Designing an antibody against a cation efflux protein domain

The surface this binder covers is an acidic helix with an exposed phenylalanine, a short loop after it, and a neighbouring strand. It belongs to the cation efflux protein cytoplasmic domain-containing protein of Kutzneria sp. CA-103260, and the sequence used may be just one domain. The binder is an antibody Fv. All structures and binding changes here come from computation, not from experiments.

Target: MLEALQASQGLISSEVRGVSVQIEADRVVLHFALWRLTGEVEEDISDMVFELDALRGGHTAVETVIHVGPTDDSWPGRGGRLIYLAKDPAPGW

Starting design: VH: EVQLVQSGAEVKKPGESLKISCKGSGYRFTSRHIGWVRQMPGKGLEWMGVISPRLGSTRYSPSFQGQVTISADKSISTAYLQWSSLKASDTAMYYCARYPSDVVDNNLDLYIDVWGKGTTVTVSS VL: QSVLTQPPSASGTPGQRVTISCSGSSSSLAGKYVYWYQQLPGTAPKLFIYRNNNRPSGVPDRFSGSKSGTSASLAISGLRSEDEADYYCAARGDSSVSWVFGTGTKVTVL

Co-folded model of the target and the binder:
Amino acid sequence: MLEALQASQGLISSEVRGVSVQIEADRVVLHFALWRLTGEVEEDISDMVFELDALRGGHTAVETVIHVGPTDDSWPGRGGRLIYLAKDPAPGW
Amino acid sequence: EVQLVQSGAEVKKPGESLKISCKGSGYRFTSRHIGWVRQMPGKGLEWMGVISPRLGSTRYSPSFQGQVTISADKSISTAYLQWSSLKASDTAMYYCARYPSDVVDNNLDLYIDVWGKGTTVTVSS
Amino acid sequence: QSVLTQPPSASGTPGQRVTISCSGSSSSLAGKYVYWYQQLPGTAPKLFIYRNNNRPSGVPDRFSGSKSGTSASLAISGLRSEDEADYYCAARGDSSVSWVFGTGTKVTVL
């Protein structure tokens, strides 16, 4: 979790509604809830994955799940450890 | 129109240092990761490592960790591969390559789409 | 260290179909996309197939890819002399940002 917070520094734009992390035995899953998917958001997510992989020394797969929508019950990431939530969160958080 | 322009062929002696370059053009350089691939004479392709030019962060193949340094200067859209002390076994062709990022089925997909023409490095006594 | 195994060579006459295998393991290939690169003699590799079975613009439709479990295949139908090259499969490695190339296959047109 702390490594995921560090990896996200300076990479969360206004398009991001929420970010959560799910830690599993052999992988870490970064969940994103977005207002919209843009090329700049894809670049930011790719660098967050890169930083987290570097911080974990390449020993754990870093996977992403990208959801264009609210952080409510429809968001697959709602069950993870929340590391970012936009000031105006979607209903159900 | 995307191009990766690599520096010219190098002939070196064992123990010498070397830094070869890869300049990206036709896209925003900081938007994509840059990787390096070795091909020894008559052999296959070997992934060496990758850099995020925006962040300067790197990852290396275990076989190359501690053997080379990958770096970038984003102000001139250039990535580098560097040896502090060359060995004869470093004789090879070295390619740089660009990774696009695509979202497919709500996941990020990173793969090599563009290659430089390669830099031949020859290390002999 | 993951390994993607290919036959060292394959050959055919003009017009034949040639198939190149790429064999991995549950950890090296199952659940992963496979990519194929063509390397003409003396040139850099070029992307020919991405995400198992897609062709970039400019790649002839006689090239096709498939994947099943721990195995993938590149097929060249209507073989032509310009198809004589080395072909490499590739996949994501043990980390999210690492890559593995197959051992390579030299295709010869007889």

Binder residues carry H: for the heavy chain or L: for the light chain and are numbered sequentially along each; residues without a prefix are the target's. At the outset, CDR-H1 and CDR-H2 lie along the helix from Glu43 to Ala54, CDR-H3 reaches the strand at Thr64 and Ile66, and CDR-L3 sits by Phe50, Gly58, Val62 and Glu63. Each candidate is made from the current lead, initially the starting design, and compared with it.

1. With H:serine 52 changed to alanine, predicted recognition of the target is about equal to the current lead's. This CDR-H2 serine hydrogen-bonds to Asp47 and rests against Phe50. Alanine keeps only the ring contact, and H:Arg54 loses its bond to the Glu43 backbone. The hydroxyl seems dispensable, perhaps because H:His33 and H:Arg54 also engage Asp47. The lead stays.

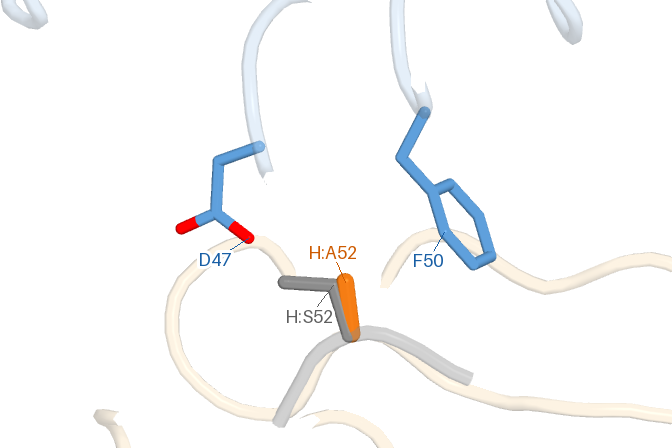
H:serine 52 to alanine beside Asp47 and Phe50, with the old side chain gray, the new one orange and target residues blue. Each close-up shows one of several predicted models, with close polar atoms joined by dashes; the description keeps to bonds found in a majority of the models.

2. Changing H:arginine 59 to tryptophan gives an estimated affinity lower than the current lead's. The arginine, also in CDR-H2, lies against Phe50 and Ala54 and forms a salt bridge with Asp53. Tryptophan keeps Ala54 and reaches Gly57 and Gly58, but gives up Phe50 and the bridge. Its broad, rigid ring may fit poorly against the helix, and the change is dropped.

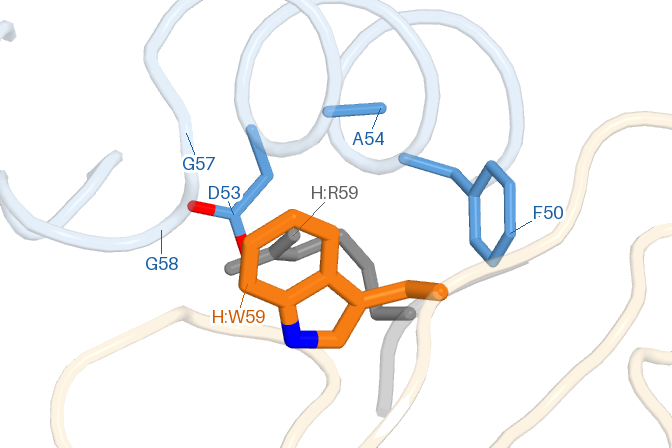
H:arginine 59 to tryptophan, with Phe50, Asp53, Ala54, Gly57 and Gly58.

3. Introducing H:serine 31 to arginine together with H:valine 103 to arginine sharply decreases predicted affinity. In the lead, H:Ser31 of CDR-H1 touches Glu43, while H:Val103 of CDR-H3 nestles against Leu37, Glu42 and Ile66. The candidate cannot be placed reliably on the target, so its contacts are unknown. Long, charged side chains may crowd these sites despite the nearby acids, but either change could be responsible. Neither is kept.

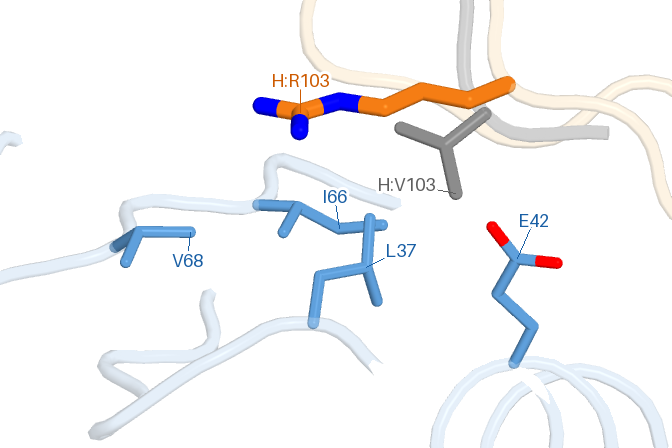
H:valine 103 to arginine, with Leu37, Glu42, Ile66 and Val68.

4. Grafting H:arginine 59 to serine onto the current lead leaves its modelled grip essentially unchanged. Serine loses the Asp53 salt bridge and the Ala54 contact but still touches Phe50. Set beside candidate 2, this suggests that tryptophan's problem is its bulk or its departure from Phe50, more than the missing charge. The lead keeps arginine.

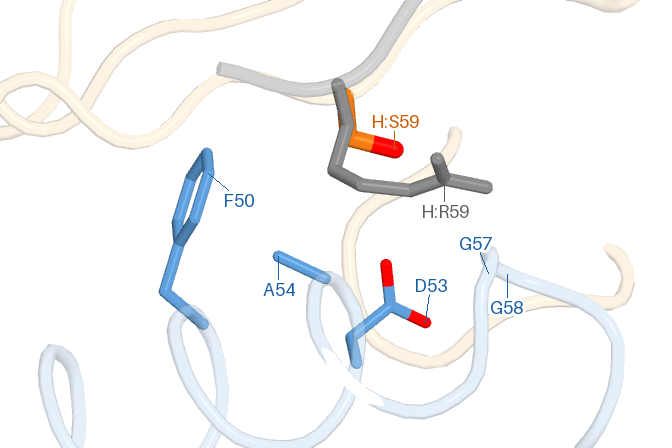
H:arginine 59 to serine, with Phe50, Asp53, Ala54, Gly57 and Gly58.

5. H:asparagine 107 to serine is predicted to make a tighter binder than the current lead. The CDR-H3 asparagine only grazes Thr64, Val65 and Ile66. Serine hydrogen-bonds to both the backbone and the side chain of Thr64, although H:Asn106 stops packing against Ile66. A short polar residue plausibly lets the loop meet the strand at a good bonding distance. This candidate becomes the lead.

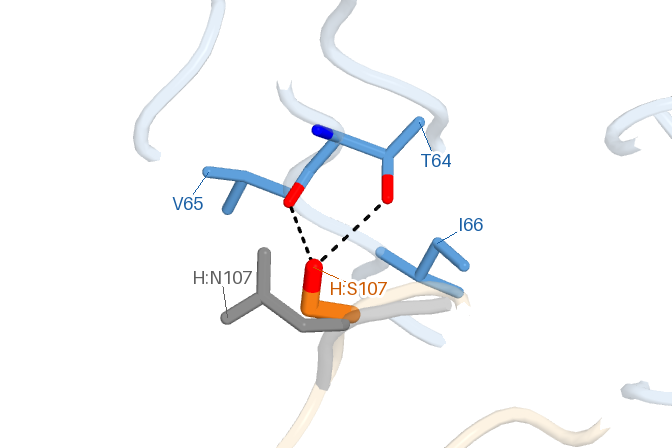
H:asparagine 107 to serine, with Thr64, Val65 and Ile66.

6. The L:valine 97 to arginine candidate is expected to bind worse. In the current lead this CDR-L3 valine sits against Phe50 and Asp53. Arginine keeps Phe50 and hydrogen-bonds to Ser46, yet forms no salt bridge, while L:Ser95 comes off Gly58 and L:Ser96 stops packing on Val62. The longer side chain seems to unsettle its loop without finding a partner for its charge. Valine stays.

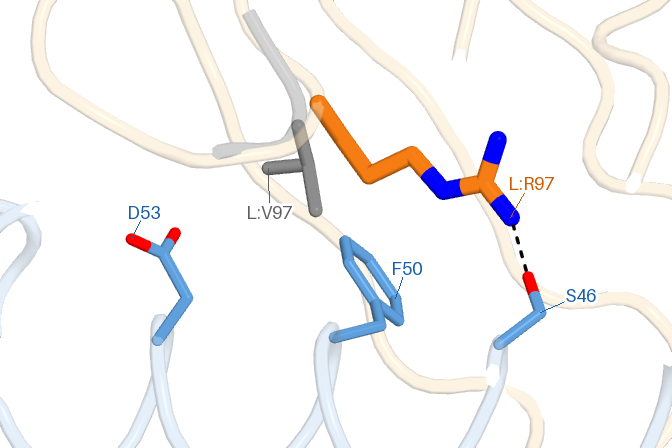
L:valine 97 to arginine, with Ser46, Phe50 and Asp53.

7. With H:serine 52 changed to asparagine, computed recognition roughly matches the current lead's. Asparagine remains against Phe50, but its hydrogen bond goes to Glu51 instead of Asp47. H:Arg54 loses its bond to the Glu43 backbone and H:Leu55 leaves Asp47. The position appears to accept modest side chains regardless of which acid, if any, they bond to. Serine is retained.

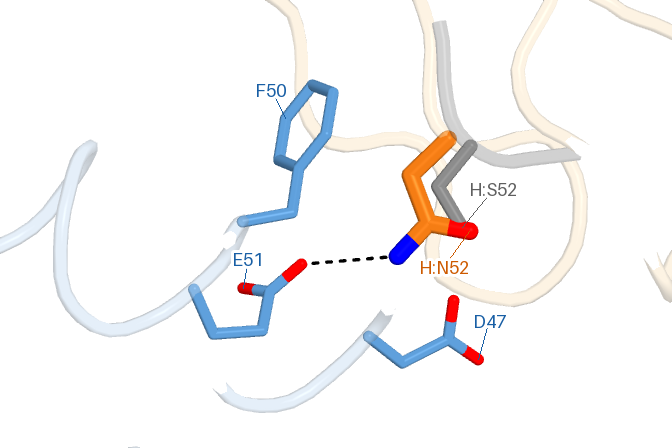
H:serine 52 to asparagine, with Asp47, Phe50 and Glu51.

8. Changing H:arginine 59 to isoleucine gives an estimated affinity higher than the current lead's. The Asp53 salt bridge goes, as does a bond that arginine makes to the Gly57 backbone in this lead. Isoleucine packs across Phe50, Asp53, Ala54 and Gly58, and L:Ser95 shifts from Gly58 to His59. Exposed salt bridges compete with water, so a branched hydrocarbon covering this patch may be worth more. The change is carried forward.

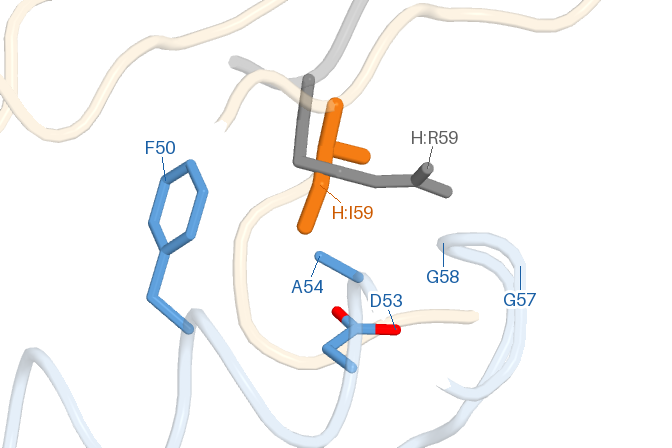
H:arginine 59 to isoleucine, with Phe50, Asp53, Ala54, Gly57 and Gly58.

9. Introducing H:serine 52 to alanine, now alongside H:Ser107 and H:Ile59, leaves predicted affinity about where it is. As in candidate 1, the Phe50 contact survives, while the bond to Asp47 and that from H:Arg54 to the Glu43 backbone disappear. The repeat supports the inference that these bonds add little overall. The lead is unchanged.

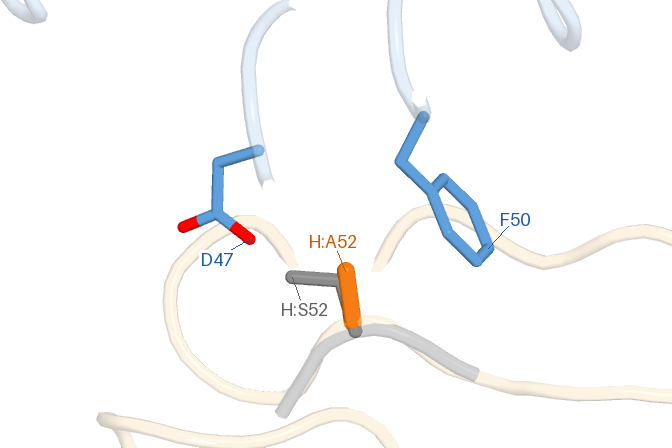
H:serine 52 to alanine, with Asp47 and Phe50.

10. Grafting H:proline 100 to alanine and H:serine 101 to glycine onto the current lead improves its modelled grip. Position 100 has no persistent target contact before or after. H:Ser101 brushes Glu42, Glu43 and Ser46, and glycine brushes only Glu42. Farther off, L:Asp94 now packs against and hydrogen-bonds to His59, while L:Ser96 and L:Val97 lose their packing on Val62 and Phe50, respectively. The local contacts do not explain the gain; a more flexible CDR-H3 might let the antibody settle differently. Both changes enter the lead, their separate contributions unknown.

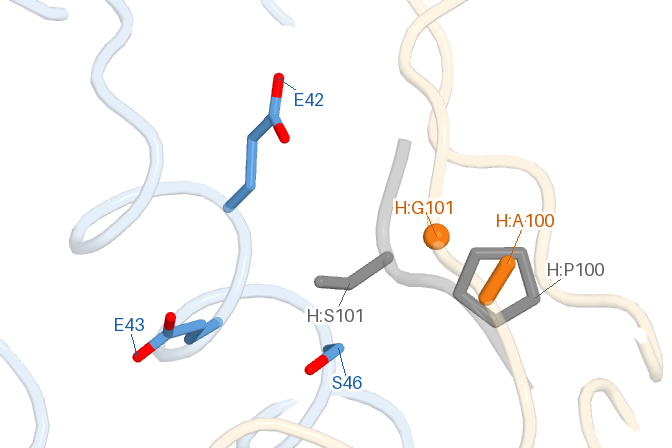
H:proline 100 to alanine and H:serine 101 to glycine, with Glu42, Glu43 and Ser46.

11. H:leucine 55 to isoleucine is predicted to make the binder neither appreciably tighter nor looser. Both isomers rest on Asp47 and Glu51 from CDR-H2, so the branching point seems unimportant. L:Asp94 loses its hold on His59 at no evident cost, which cautions against crediting that contact for candidate 10. Leucine stays.

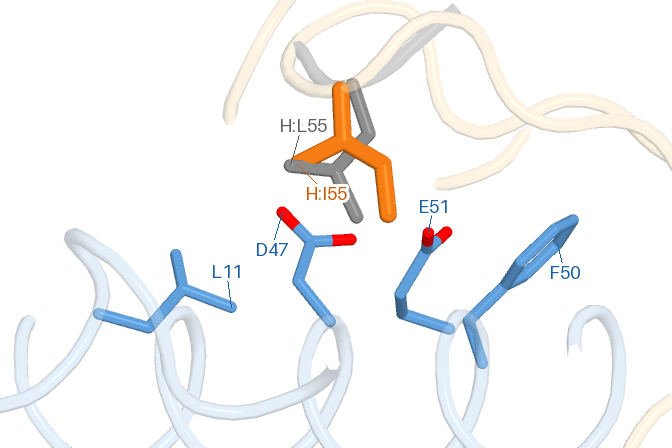
H:leucine 55 to isoleucine, with Leu11, Asp47, Phe50 and Glu51.

12. The H:isoleucine 59 to tyrosine candidate is expected to bind worse. Tyrosine keeps only Gly58, abandoning Phe50, Asp53 and Ala54. H:Pro62 and L:Asp94 leave His59, and renewed contacts of L:Ser95 with Gly58 and L:Val97 with Phe50 apparently do not compensate. Like tryptophan, this large ring seems unable to sit against Phe50. The lead keeps isoleucine.

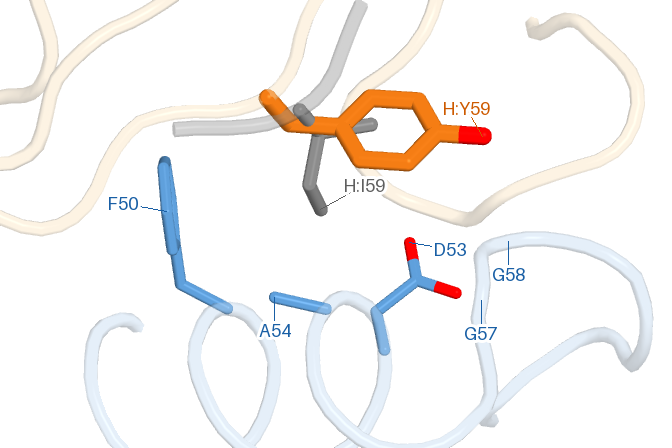
H:isoleucine 59 to tyrosine, with Phe50, Asp53, Ala54, Gly57 and Gly58.

13. With H:isoleucine 51 changed to tryptophan and H:serine 107 to leucine, computed recognition is far poorer than the current lead's. Leucine lies against Glu63 and Val65 but cannot replace serine's bonds to Thr64. Position 51 hardly reaches Phe50 either way, yet its CDR-H2 neighbours shift: H:Ser52 and H:Leu55 leave Asp47, and H:Arg54 loses the Glu43 backbone. H:Arg54 gains Leu11, and H:Asn106 packs on Ile66 again. Lost strand bonding, a distorted CDR-H2 or both could be the cause. Both changes are discarded.

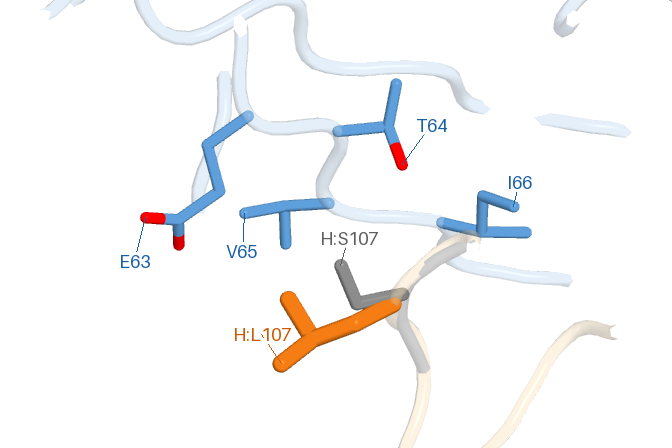
H:serine 107 to leucine, with Glu63, Thr64, Val65 and Ile66.

14. Changing H:arginine 28 to threonine and H:isoleucine 59 to arginine gives an estimated affinity far below the current lead's. In CDR-H1, threonine loses the Glu43 salt bridge and finds no lasting substitute. H:Arg59 bonds to Asp53 and the Gly57 backbone but lacks isoleucine's packing. The surroundings shift as in candidate 12, and H:Val103 gains a backbone bond to Glu42. Candidate 8 suggests the reversal at position 59 contributes, but the cost at position 28 is not isolated. The lead stands.

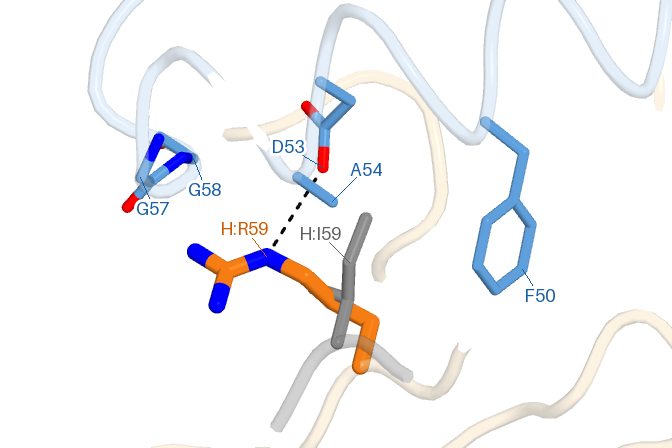
H:isoleucine 59 to arginine, with Phe50, Asp53, Ala54, Gly57 and Gly58.

15. Introducing H:asparagine 106 to valine with L:serine 95 to leucine decreases predicted affinity. Valine preserves the backbone bond to Ile66 and adds contact with Val65. Leucine trades serine's Asp53 hydrogen bond and His59 contact for packing on Asp53 and Gly58. L:Ser96 picks up a bond to Asp53, but H:Ile59 leaves Gly58, H:Pro62 leaves His59, and L:Asp94 loses its bond to His59. Crowding by leucine is a plausible cause, though untested alone. Neither change is kept.

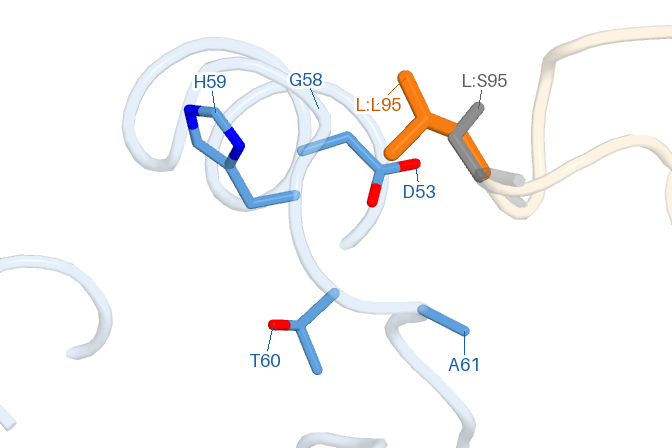
L:serine 95 to leucine, with Asp53, Gly58, His59, Thr60 and Ala61.

16. Grafting H:asparagine 106 to phenylalanine and L:aspartate 94 to glutamine onto the current lead leaves its modelled grip much the same. Position 106 still bonds to Ile66 through its backbone, which may explain why so different a side chain is tolerated. Glutamine gives up aspartate's hold on His59 and only skims His59, Thr60 and Ala61. Unless the changes offset each other, neither side chain matters much. The lead is retained.

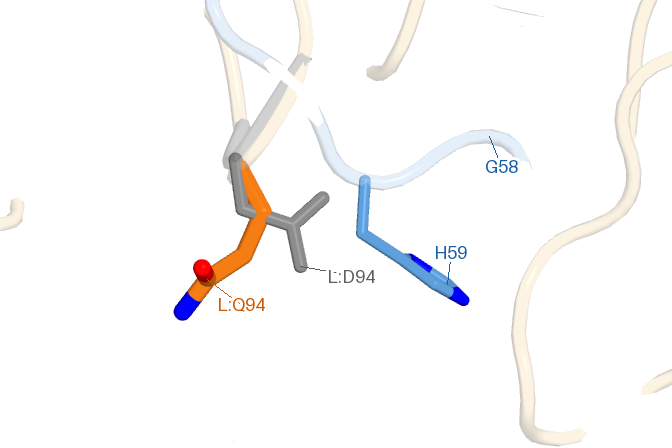
L:aspartate 94 to glutamine, with Gly58 and His59.

The best design overall is candidate 10, which carries H:Ile59, H:Ala100, H:Gly101 and H:Ser107. It is predicted to bind far better than the start, with a confidently modelled interface.

Final design: VH: EVQLVQSGAEVKKPGESLKISCKGSGYRFTSRHIGWVRQMPGKGLEWMGVISPRLGSTIYSPSFQGQVTISADKSISTAYLQWSSLKASDTAMYYCARYAGDVVDNSLDLYIDVWGKGTTVTVSS VL: QSVLTQPPSASGTPGQRVTISCSGSSSSLAGKYVYWYQQLPGTAPKLFIYRNNNRPSGVPDRFSGSKSGTSASLAISGLRSEDEADYYCAARGDSSVSWVFGTGTKVTVL

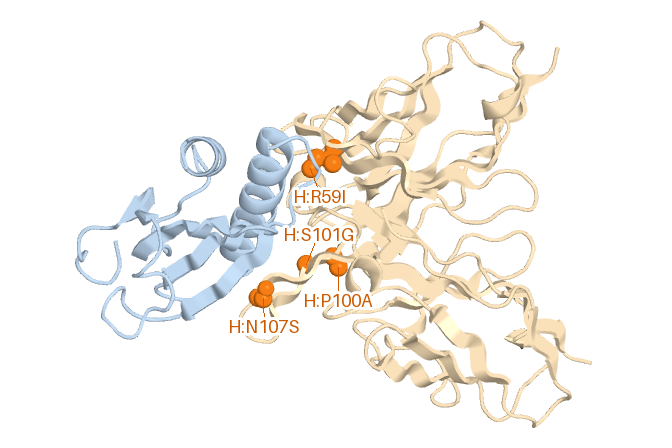
The final complex, with the target pale blue, the binder pale orange and side chains differing from the start as orange spheres.

What, then, does this target want? The predictions favor a medium-sized, branched hydrophobic residue at H:59, covering Phe50 and the end of the helix, and a small hydrogen-bonding residue at H:107, facing Thr64. They also favor alanine and glycine together at H:100 and H:101.

Around these, H:His33, H:Val50 and H:Ser57 contact Phe50, H:Arg28 and H:Arg54 pair with the helix's acids, H:Val103 meets Leu37 and Ile66, and H:106 and H:Leu108 bond to the strand through their backbones. These contacts persist from start to finish, though their individual worth is untested. H:52 accepts serine, alanine or asparagine, and H:55 leucine or isoleucine; H:106 and L:94 also look permissive.

The predictions disfavor large aromatics at H:59, arginine at L:97, and the paired changes that add bulk at H:31 and H:103, H:51 and H:107, or H:106 and L:95. Acidic as this surface is, they reward close fit and well-placed hydrogen bonds over added positive charge.